A nanobody against the ribosomal protein L7/L12 C-terminal domain-containing protein

The target is a ribosomal protein L7/L12 C-terminal domain-containing protein from Streptomycetaceae, possibly a single domain of it.

Target sequence: MEELVVESVRYSAPCVDCGAQLECWGVHGLIGGSLRWDVESVCSACGQATADCGQDLPARLRDRLLADHGPATLRLPNPPVERVTVMRVLRAELSLGLTEAKAVAGQVLAGAYSGTLPEVEALARKLREAGVEAVAARP

The site lies mainly on beta strands, with adjoining loop and helix residues, and mixes hydrophobic side chains with polar, often acidic ones. The binder is a 117-residue nanobody, and numbering is sequential along each chain.

Starting sequence: QLQLVESGGGLVQAGGSLRLSCTASGSAVAWGWFRQGPGKEREFVAYIFGRSGGAYYADSVKGRFTISRDNAKNTLYLQMNSLKSEDTAVYYCAATSERGGKNYVVWGKGTRVTVSS

The predicted pose of the binder on its target:
């Protein structure tokens, strides 16, 4: 079942054009099976409203979301005896080499893998599709 | 607490059109449409972010459905053209809201669309 999973953050940033404060509203979401982000900004002095969006979450927006909401954690209630399925999913979804996938799989199995709620839910869904019970736990 | 009320569902012949509406009782960060057909899981249809964000569509509805909003009325629309029998479903409005610094998803009760051949 596809559910809407979103985290948002409001922040201010200096306007490079006029020096006033931009009011920004950033969102990271899992929508239609795809991770997406969007930022809307309004300059109080210029009155201009801008928007930017994409799929790969910008590091600054990611940091703001994690600071505001805390990281979500990936939990496996019934961890598989074999790690190979988890590693296969991680390699595909995170574009990892074998050594990296082994390390990240260890974090996942230890309950230490974290990220934004949409990121963790996206991975949890891919694990479930592969037959591994997985849950995105909120902070 | 945010409330969502859908309307505009009904019976329509294949090839026809309907326009769904979803009125929100307050501001939403982002909102969109999902649907659940008979014996199927709920699936994504269309989504729009913010005041000026882009629209996103499921592949099955691209080119036939258009999502839009009227910010003055706190209303989201789904224009459905070239309807097919597989579009038969209960259509749900869903929105991301904020309360106490946390995001949560609110769902409407749904509006039924039946496409007859």
């Amino acid at each position: 079942m596809e559910e809407l999973v979103v985290e948002s953050v409001r922040y201010s940033a200096p306007c490079v054009d006029c020096g006033a404060q931009l009011e920004c509203w950033g969102v990271h979401g899992l929508i239609g099976g795809s991770l997406r982000w969007d930022v809307e900004s309004v300059c109080s002095a210029c009155g201009q409203a801008t928007a930017d969006c994409g799929q790969d979450l910008p590091a600054r927006l990611r940091d703001r979301l994690l600071a505001d909401h805390g990281p979500a954690t990936l939990r496996l209630p019934n961890p598989p005896v074999e790690r190979v399925t988890v590693m296969r999913v991680l390699r595909a979804e995170l574009s990892l080499g074998l050594t990296e996938a082994k390390a990240v799989a260890g974090q996942v199995l230890a309950g230490a893998y974290s990220g934004t709620l949409p990121e963790v839910e996206a991975l949890a869904r891919k694990l479930r599709e592969a037959g591994v019970e997985a849950v995105a736990a909120r902070p | 607490q945010l409330q969502l009320v859908e309307s505009g569902g009904g019976l329509v012949q294949a090839g026809g059109s309907l326009r769904l509406s979803c009125t929100a009782s307050g501001s939403a960060v982002a909102w969109g449409w999902f649907r659940q057909g008979p014996g199927k899981e709920r699936e994504f249809v269309a989504y729009i972010f913010g005041r000026s964000g882009g629209a996103y569509y499921a592949d099955s509805v691209k080119g036939r459905f258009t999502i839009s909003r009227d910010n003055a009325k706190n209303t989201l629309y789904l224009q459905m053209n070239s309807l097919k029998s597989e579009d038969t479903a209960v259509y749900y409005c869903a929105a991301t809201s904020e309360r106490g610094g946390k995001n949560y998803v609110v769902w409407g009760k749904g509006t039924r669309v039946t496409v007859s051949s």

All structures and outcomes described here are computed predictions, and none has been measured.

Trial 1. The starting design, the first lead, receives Phe49Lys, Arg51Asn and Thr96Trp. Its Phe49 lies against target Val27 and Asp38, its Arg51 backbone hydrogen-bonds to target Glu40, and its Thr96 touches target Val6. This variant shows greatly reduced predicted binding. No reliable complex emerges, so contacts cannot explain the loss.

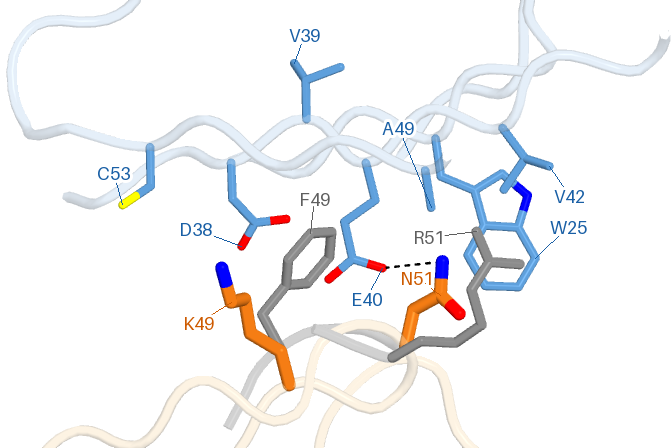
Phe49Lys and Arg51Asn near target Trp25, Asp38 and Glu40, with old side chains gray, new ones orange and target residues blue. These views use one predicted model apiece and draw its polar contacts as dashes; some don't hold up in repeat predictions, and the text doesn't count them.

Trial 2. Arg51Ser and Thr96Trp alter the same partners of target Glu40 and Val6, while Gly101Asn replaces a residue grazing target Asp68 and His69. Here is what these mutations do: they sharply lower predicted affinity. The binder again cannot be placed with confidence. Both trials share Trp96, which may be too bulky, but both also remove Arg51.

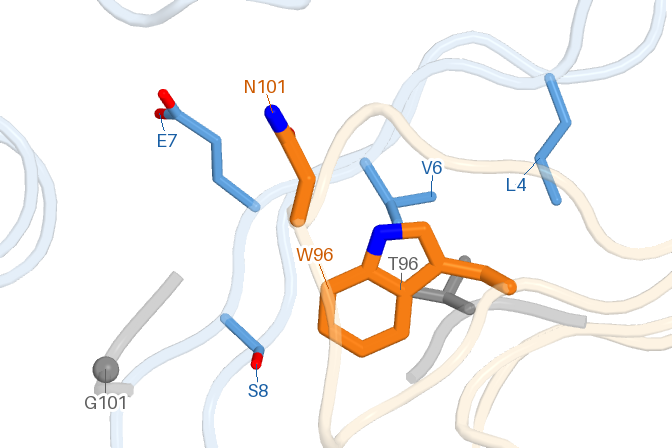
Thr96Trp and Gly101Asn with target Leu4, Val6, Glu7 and Ser8.

Trial 3. The mutations are Ala28Ile, Ser52Leu, Arg99Val and Asn103Asp. Binder Ala28 and Arg99 make no lasting contact, the Ser52 backbone bonds to target Glu40, and Asn103 lies along target Glu7 and Ser8, hydrogen-bonding to Ser8 and His69. With these in place, the target is predicted to be engaged better, and the variant becomes the current lead. Leu52 keeps the backbone bond and adds packing against target Glu40 and Ala51, a plausible source of the gain. Asp103 retains the bonds to target Ser8, Ile28 brushes target Trp25, and Val99 stays free. Binder Arg42 also gains a salt bridge to target Glu3.

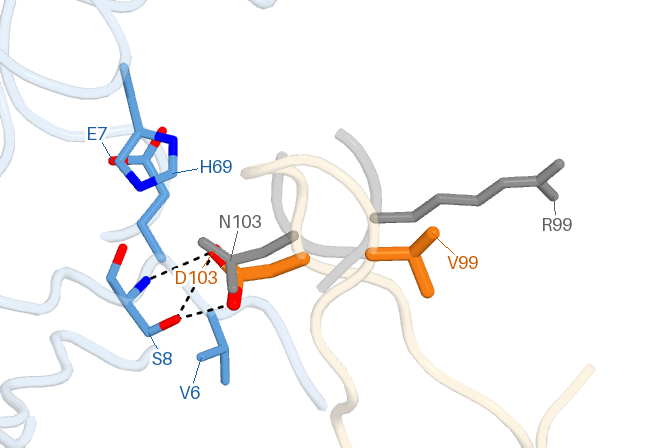
Asn103Asp and Arg99Val with target Val6, Glu7, Ser8 and His69.

Trial 4. Phe49His, Arg51His and Leu52Ile change three neighbours of target Glu40, of which Phe49 also covers target Trp25, Val27, Asp38 and Val39. The model reports impaired binding. Both backbone bonds survive and Ile52 reaches target Ala49 and Thr50, but His49 loses target Trp25 and the salt bridge to target Glu3 disappears. A more polar ring may suit this partly hydrophobic patch less well.

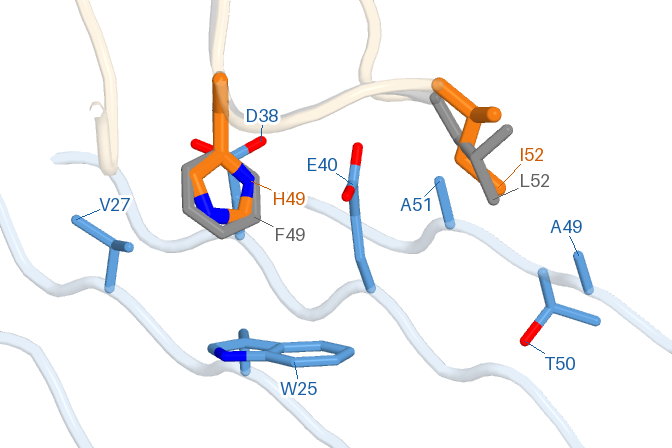
Phe49His and Leu52Ile among target Trp25, Val27, Glu40 and Ala51.

Trial 5. Tyr47Phe, Gly101Leu and Asp103Gln come next. Binder Tyr47 rests on target Leu4 and Ile31, Gly101 grazes target His69, and Asp103 bonds to both backbone and side chain of target Ser8. The variant shows reduced predicted binding. Phe47 keeps its partners and Leu101 makes only faint contact, but Gln103 loses the bond to the target backbone, perhaps because it is too long. The salt bridge to target Glu3 also goes.

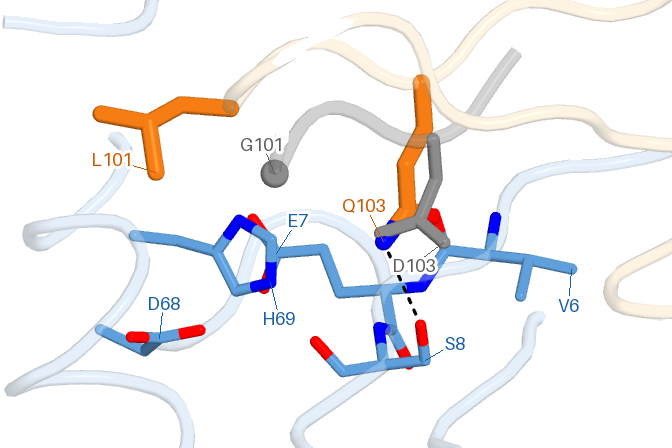
Asp103Gln and Gly101Leu with target Glu7, Ser8, Asp68 and His69.

Trial 6. Val29Tyr replaces a residue touching target Trp25, Tyr47Trp enlarges the ring over target Leu4 and Ile31, and Gly101Leu recurs near target His69. Here is the predicted effect: affinity falls steeply. Tyr29 gains hydrogen bonds to target Trp25 and Asp38, Trp47 keeps its partners, and the Leu101 backbone bonds to target His69. Binder Phe49, however, loses target Trp25 and Glu40, suggesting that the larger rings disturb its seating.

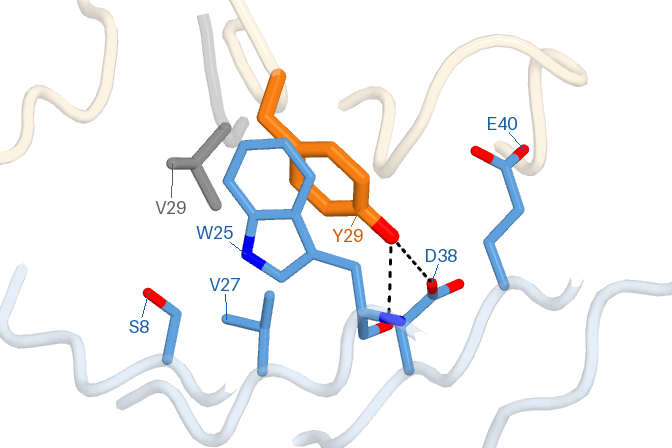
Val29Tyr beside target Trp25, Val27 and Asp38.

Trial 7. Tyr47Phe and Phe49Tyr exchange the rings lying on target Leu4 and Ile31 and around target Val27, while Gly50Asp alters a residue skimming target Trp25 and Glu40. With these in place, modelled engagement is worse than for the current lead. Tyr49 hydrogen-bonds to target Asp38 but covers less of the sheet, and Asp50 finds no steady partner. Lost packing, or an added acid near target Glu40, could be responsible.

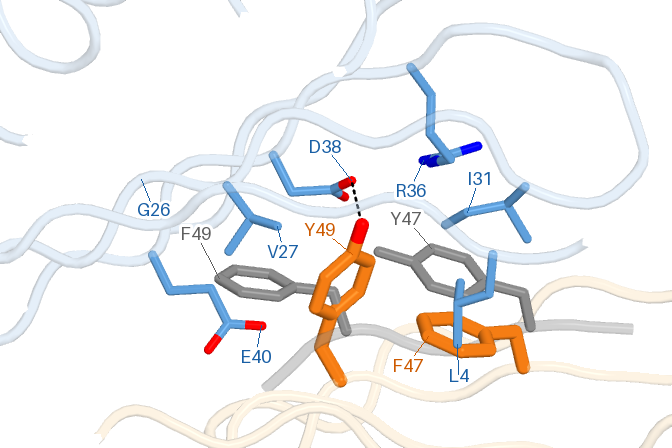
Phe49Tyr and Tyr47Phe with target Leu4, Val27, Ile31 and Asp38.

Trial 8. Gly54Ser and Ala55Pro affect residues without stable contacts, and Glu98Arg replaces one that just reaches target Ser8. The model reports improved binding, and this variant becomes the current lead. Arg98 forms a salt bridge with target Asp68 and hydrogen-bonds to target His69 and the Ser8 backbone. Ser54 only brushes the target and Pro55 stays clear. The charge reversal is thus the likeliest cause, although effects on loop shape cannot be excluded.

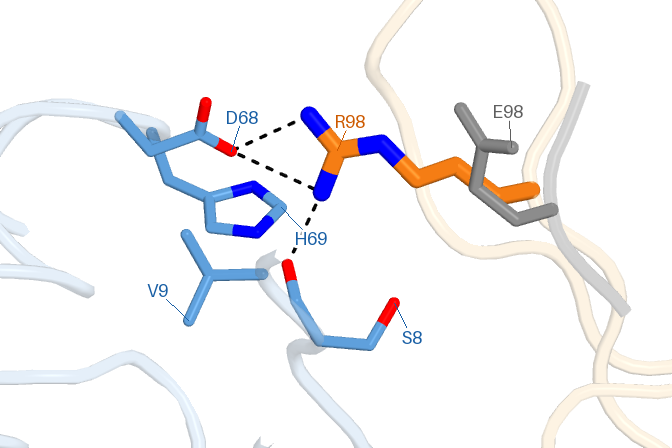
Glu98Arg with target Ser8, Val9, Asp68 and His69.

Trial 9. Ile28Leu and Val29Leu sit by target Trp25, Arg51Phe sits by target Glu40, and Arg98Thr replaces the partner of target Ser8, Asp68 and His69. The variant shows reduced computed binding. Leu29 and Phe51 preserve the earlier contacts and Leu28 drifts clear, while Thr98 merely grazes target Ser8. It is probably too short to reach the helix.

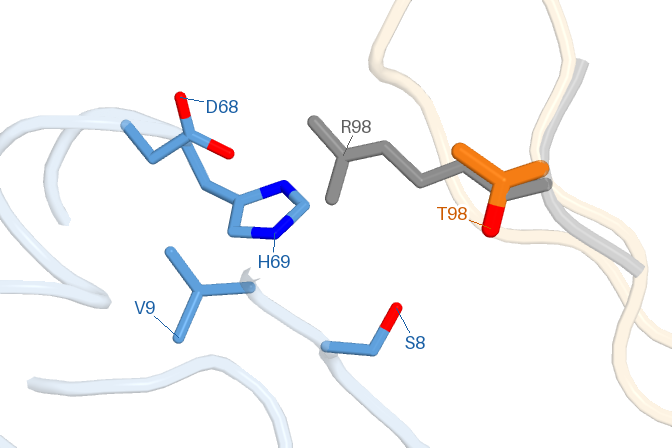
Arg98Thr with target Ser8, Val9, Asp68 and His69.

Trial 10. The mutations are Phe49Val, Leu52Trp, Tyr56Gly and Arg98Tyr. In the current lead, Phe49 spreads over the sheet around target Val27, Leu52 meets target Glu40, Tyr56 covers target Ile31 and Arg36, and Arg98 pairs with target Asp68. Here is what they do: predicted affinity stays about the same, and the lead is retained. Val49 touches only target Val27 and Asp38, and Gly56 loses contact. Trp52, however, extends to target Val42, Ala49 and Ala51, and Tyr98 hydrogen-bonds to target Asp68. Gains and losses may cancel.

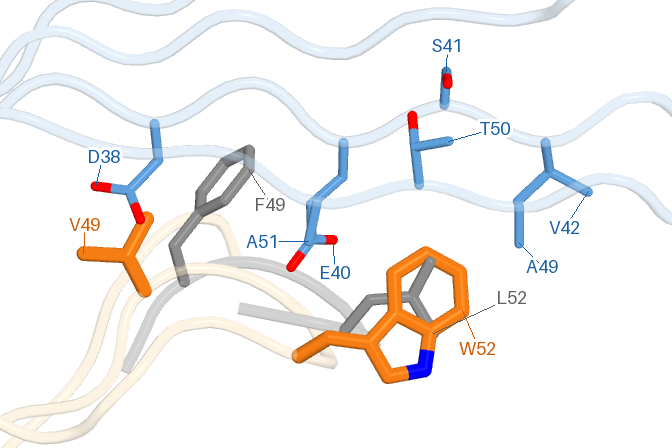
Phe49Val and Leu52Trp with target Asp38, Glu40, Val42, Ala49 and Ala51.

Trial 11. Phe49Tyr and Leu52Ile alter two residues against target Glu40, and Asp103Arg replaces one now bonded to target Ser8 and His69. With these in place, the target is predicted to be engaged far worse. No dependable structure is available to explain this. The first two mutations appeared earlier with milder losses, which casts suspicion on the long, positive Arg103.

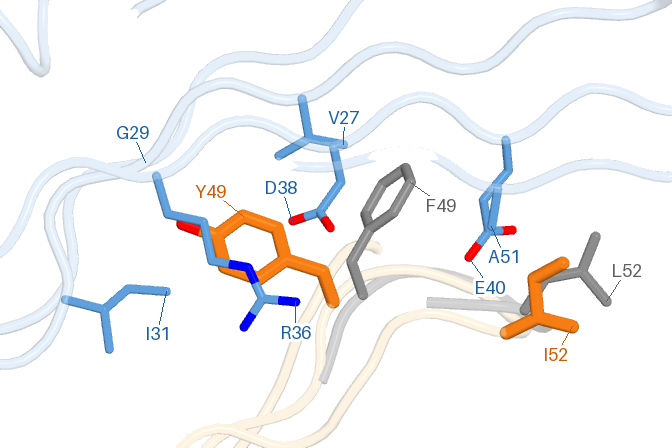
Phe49Tyr and Leu52Ile with target Val27, Asp38, Glu40 and Ala51.

Trial 12. Val29Ile, Ser54Arg, Tyr56Phe and Asp103Ser are combined. Val29 touches target Trp25, Ser54 skims target Asp38 and Cys53, Tyr56 covers target Ile31 and Arg36, and Asp103 holds target Ser8 and His69. The model reports severely impaired binding. Ser103 gives up its predecessor's contacts for a backbone bond to target Arg138. Arg54 reaches target Ala51 but approaches the like charge of target Arg36, which Phe56 no longer touches. Lost hydrogen bonds and repulsion probably both contribute.

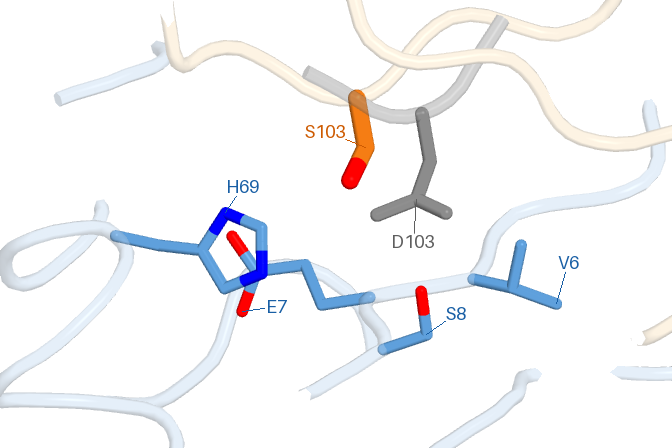
Asp103Ser with target Val6, Glu7, Ser8 and His69.

Trial 13. Tyr47Arg replaces the ring on target Leu4 and Ile31, Gly50Met adds a side chain near target Trp25 and Glu40, and Asp103Asn restores the original partner of target Ser8. The variant shows much weaker predicted binding. It docks differently, with Arg47 paired to target Glu40 and Asn103 beside target Ala49. Since Asn103 suited the original arrangement, the other two mutations are likelier causes.

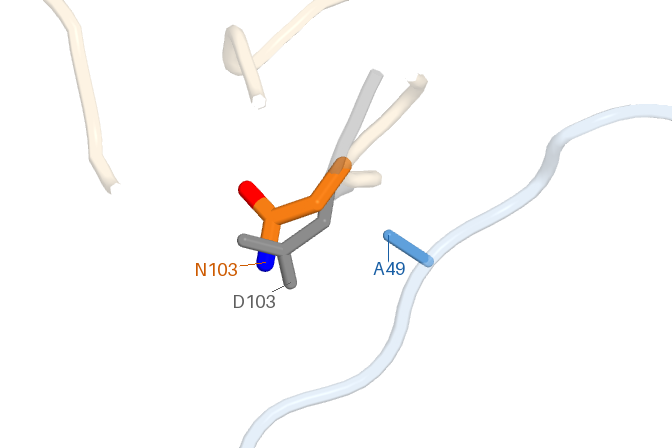
Asp103Asn near target Ala49, with the old binder laid onto the new pose.

Trial 14. Val29Thr, Ala94Trp and Thr96Leu change residues that respectively touch target Trp25, graze target Leu4, and rest on target Leu4 and Val6. With these in place, predicted engagement is worse than for the current lead. Thr29 keeps its contact. Trp94 settles on target Leu4, but binder Tyr47 and Leu96 lose it, so the added bulk may simply displace existing packing.

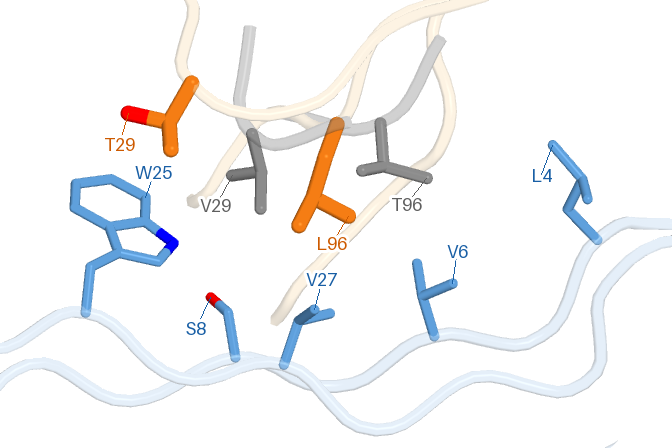
Thr96Leu and Val29Thr with target Leu4, Val6 and Trp25.

Trial 15. Val29Phe, Gly53His, Tyr56Asp and Asp103Leu are made together. Gly53 lightly touches target Asp38 and Glu40, while the other three meet target Trp25, Ile31 and Ser8, respectively. The model reports greatly impaired binding, with no trustworthy arrangement to inspect. Leucine cannot make the side-chain hydrogen bonds of Asp103, but the cause remains unresolved.

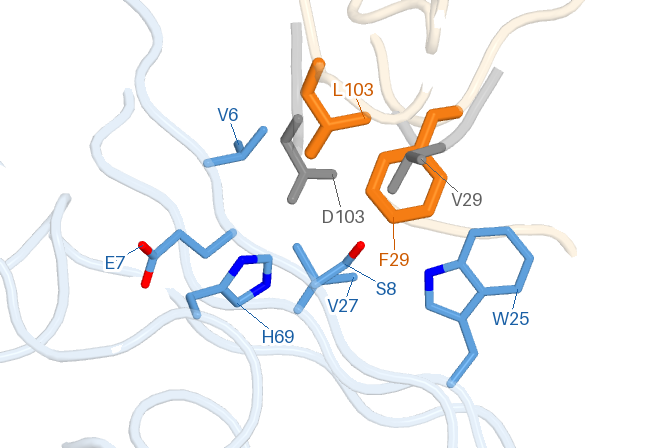
Asp103Leu and Val29Phe with target Ser8, Trp25, Val27 and His69.

The best design is the lead from trial 8, predicted to bind far better than the start. It carries Ala28Ile, Ser52Leu, Gly54Ser, Ala55Pro, Glu98Arg, Arg99Val and Asn103Asp.

Final sequence: QLQLVESGGGLVQAGGSLRLSCTASGSIVAWGWFRQGPGKEREFVAYIFGRLGSPYYADSVKGRFTISRDNAKNTLYLQMNSLKSEDTAVYYCAATSRVGGKDYVVWGKGTRVTVSS

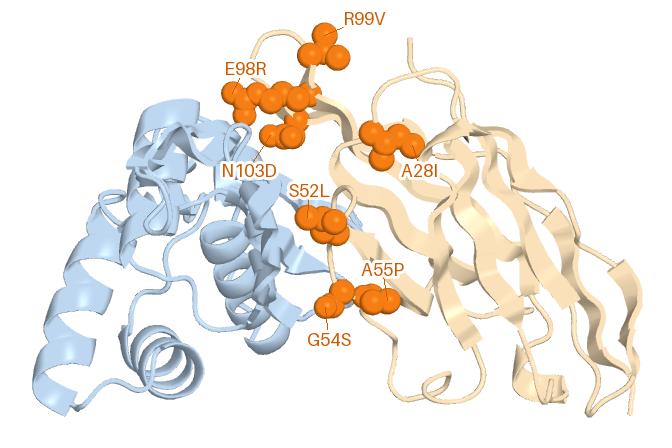
The final complex, with the target pale blue, the binder pale orange and side chains that differ from the start as orange spheres.

Because mutations always came in groups, preferences at single positions are inferences. The predictions favor a binder that covers the target's hydrophobic residues: Phe34, Tyr47, Thr96 and Val105 around target Leu4, Phe44 and Tyr56 on target Ile31, and Val29 and Phe49 on target Trp25. Near target Glu40, they favor backbone hydrogen bonds from binder positions 51 and 52, with a sizeable hydrophobic side chain at 52. Smaller residues at 49 and 56 break even only in a variant that also carries Trp52.

Among polar contacts, the predictions favor a short hydrogen-bonding side chain such as aspartate at 103 for target Ser8, a long donor such as arginine at 98 for target Asp68, and Arg42 opposite target Glu3. They disfavor designs with large rings at binder positions 29, 94 or 96, more polar replacements for Phe49, a side chain at 50, a charge at 47, or a positive residue beside target Arg36.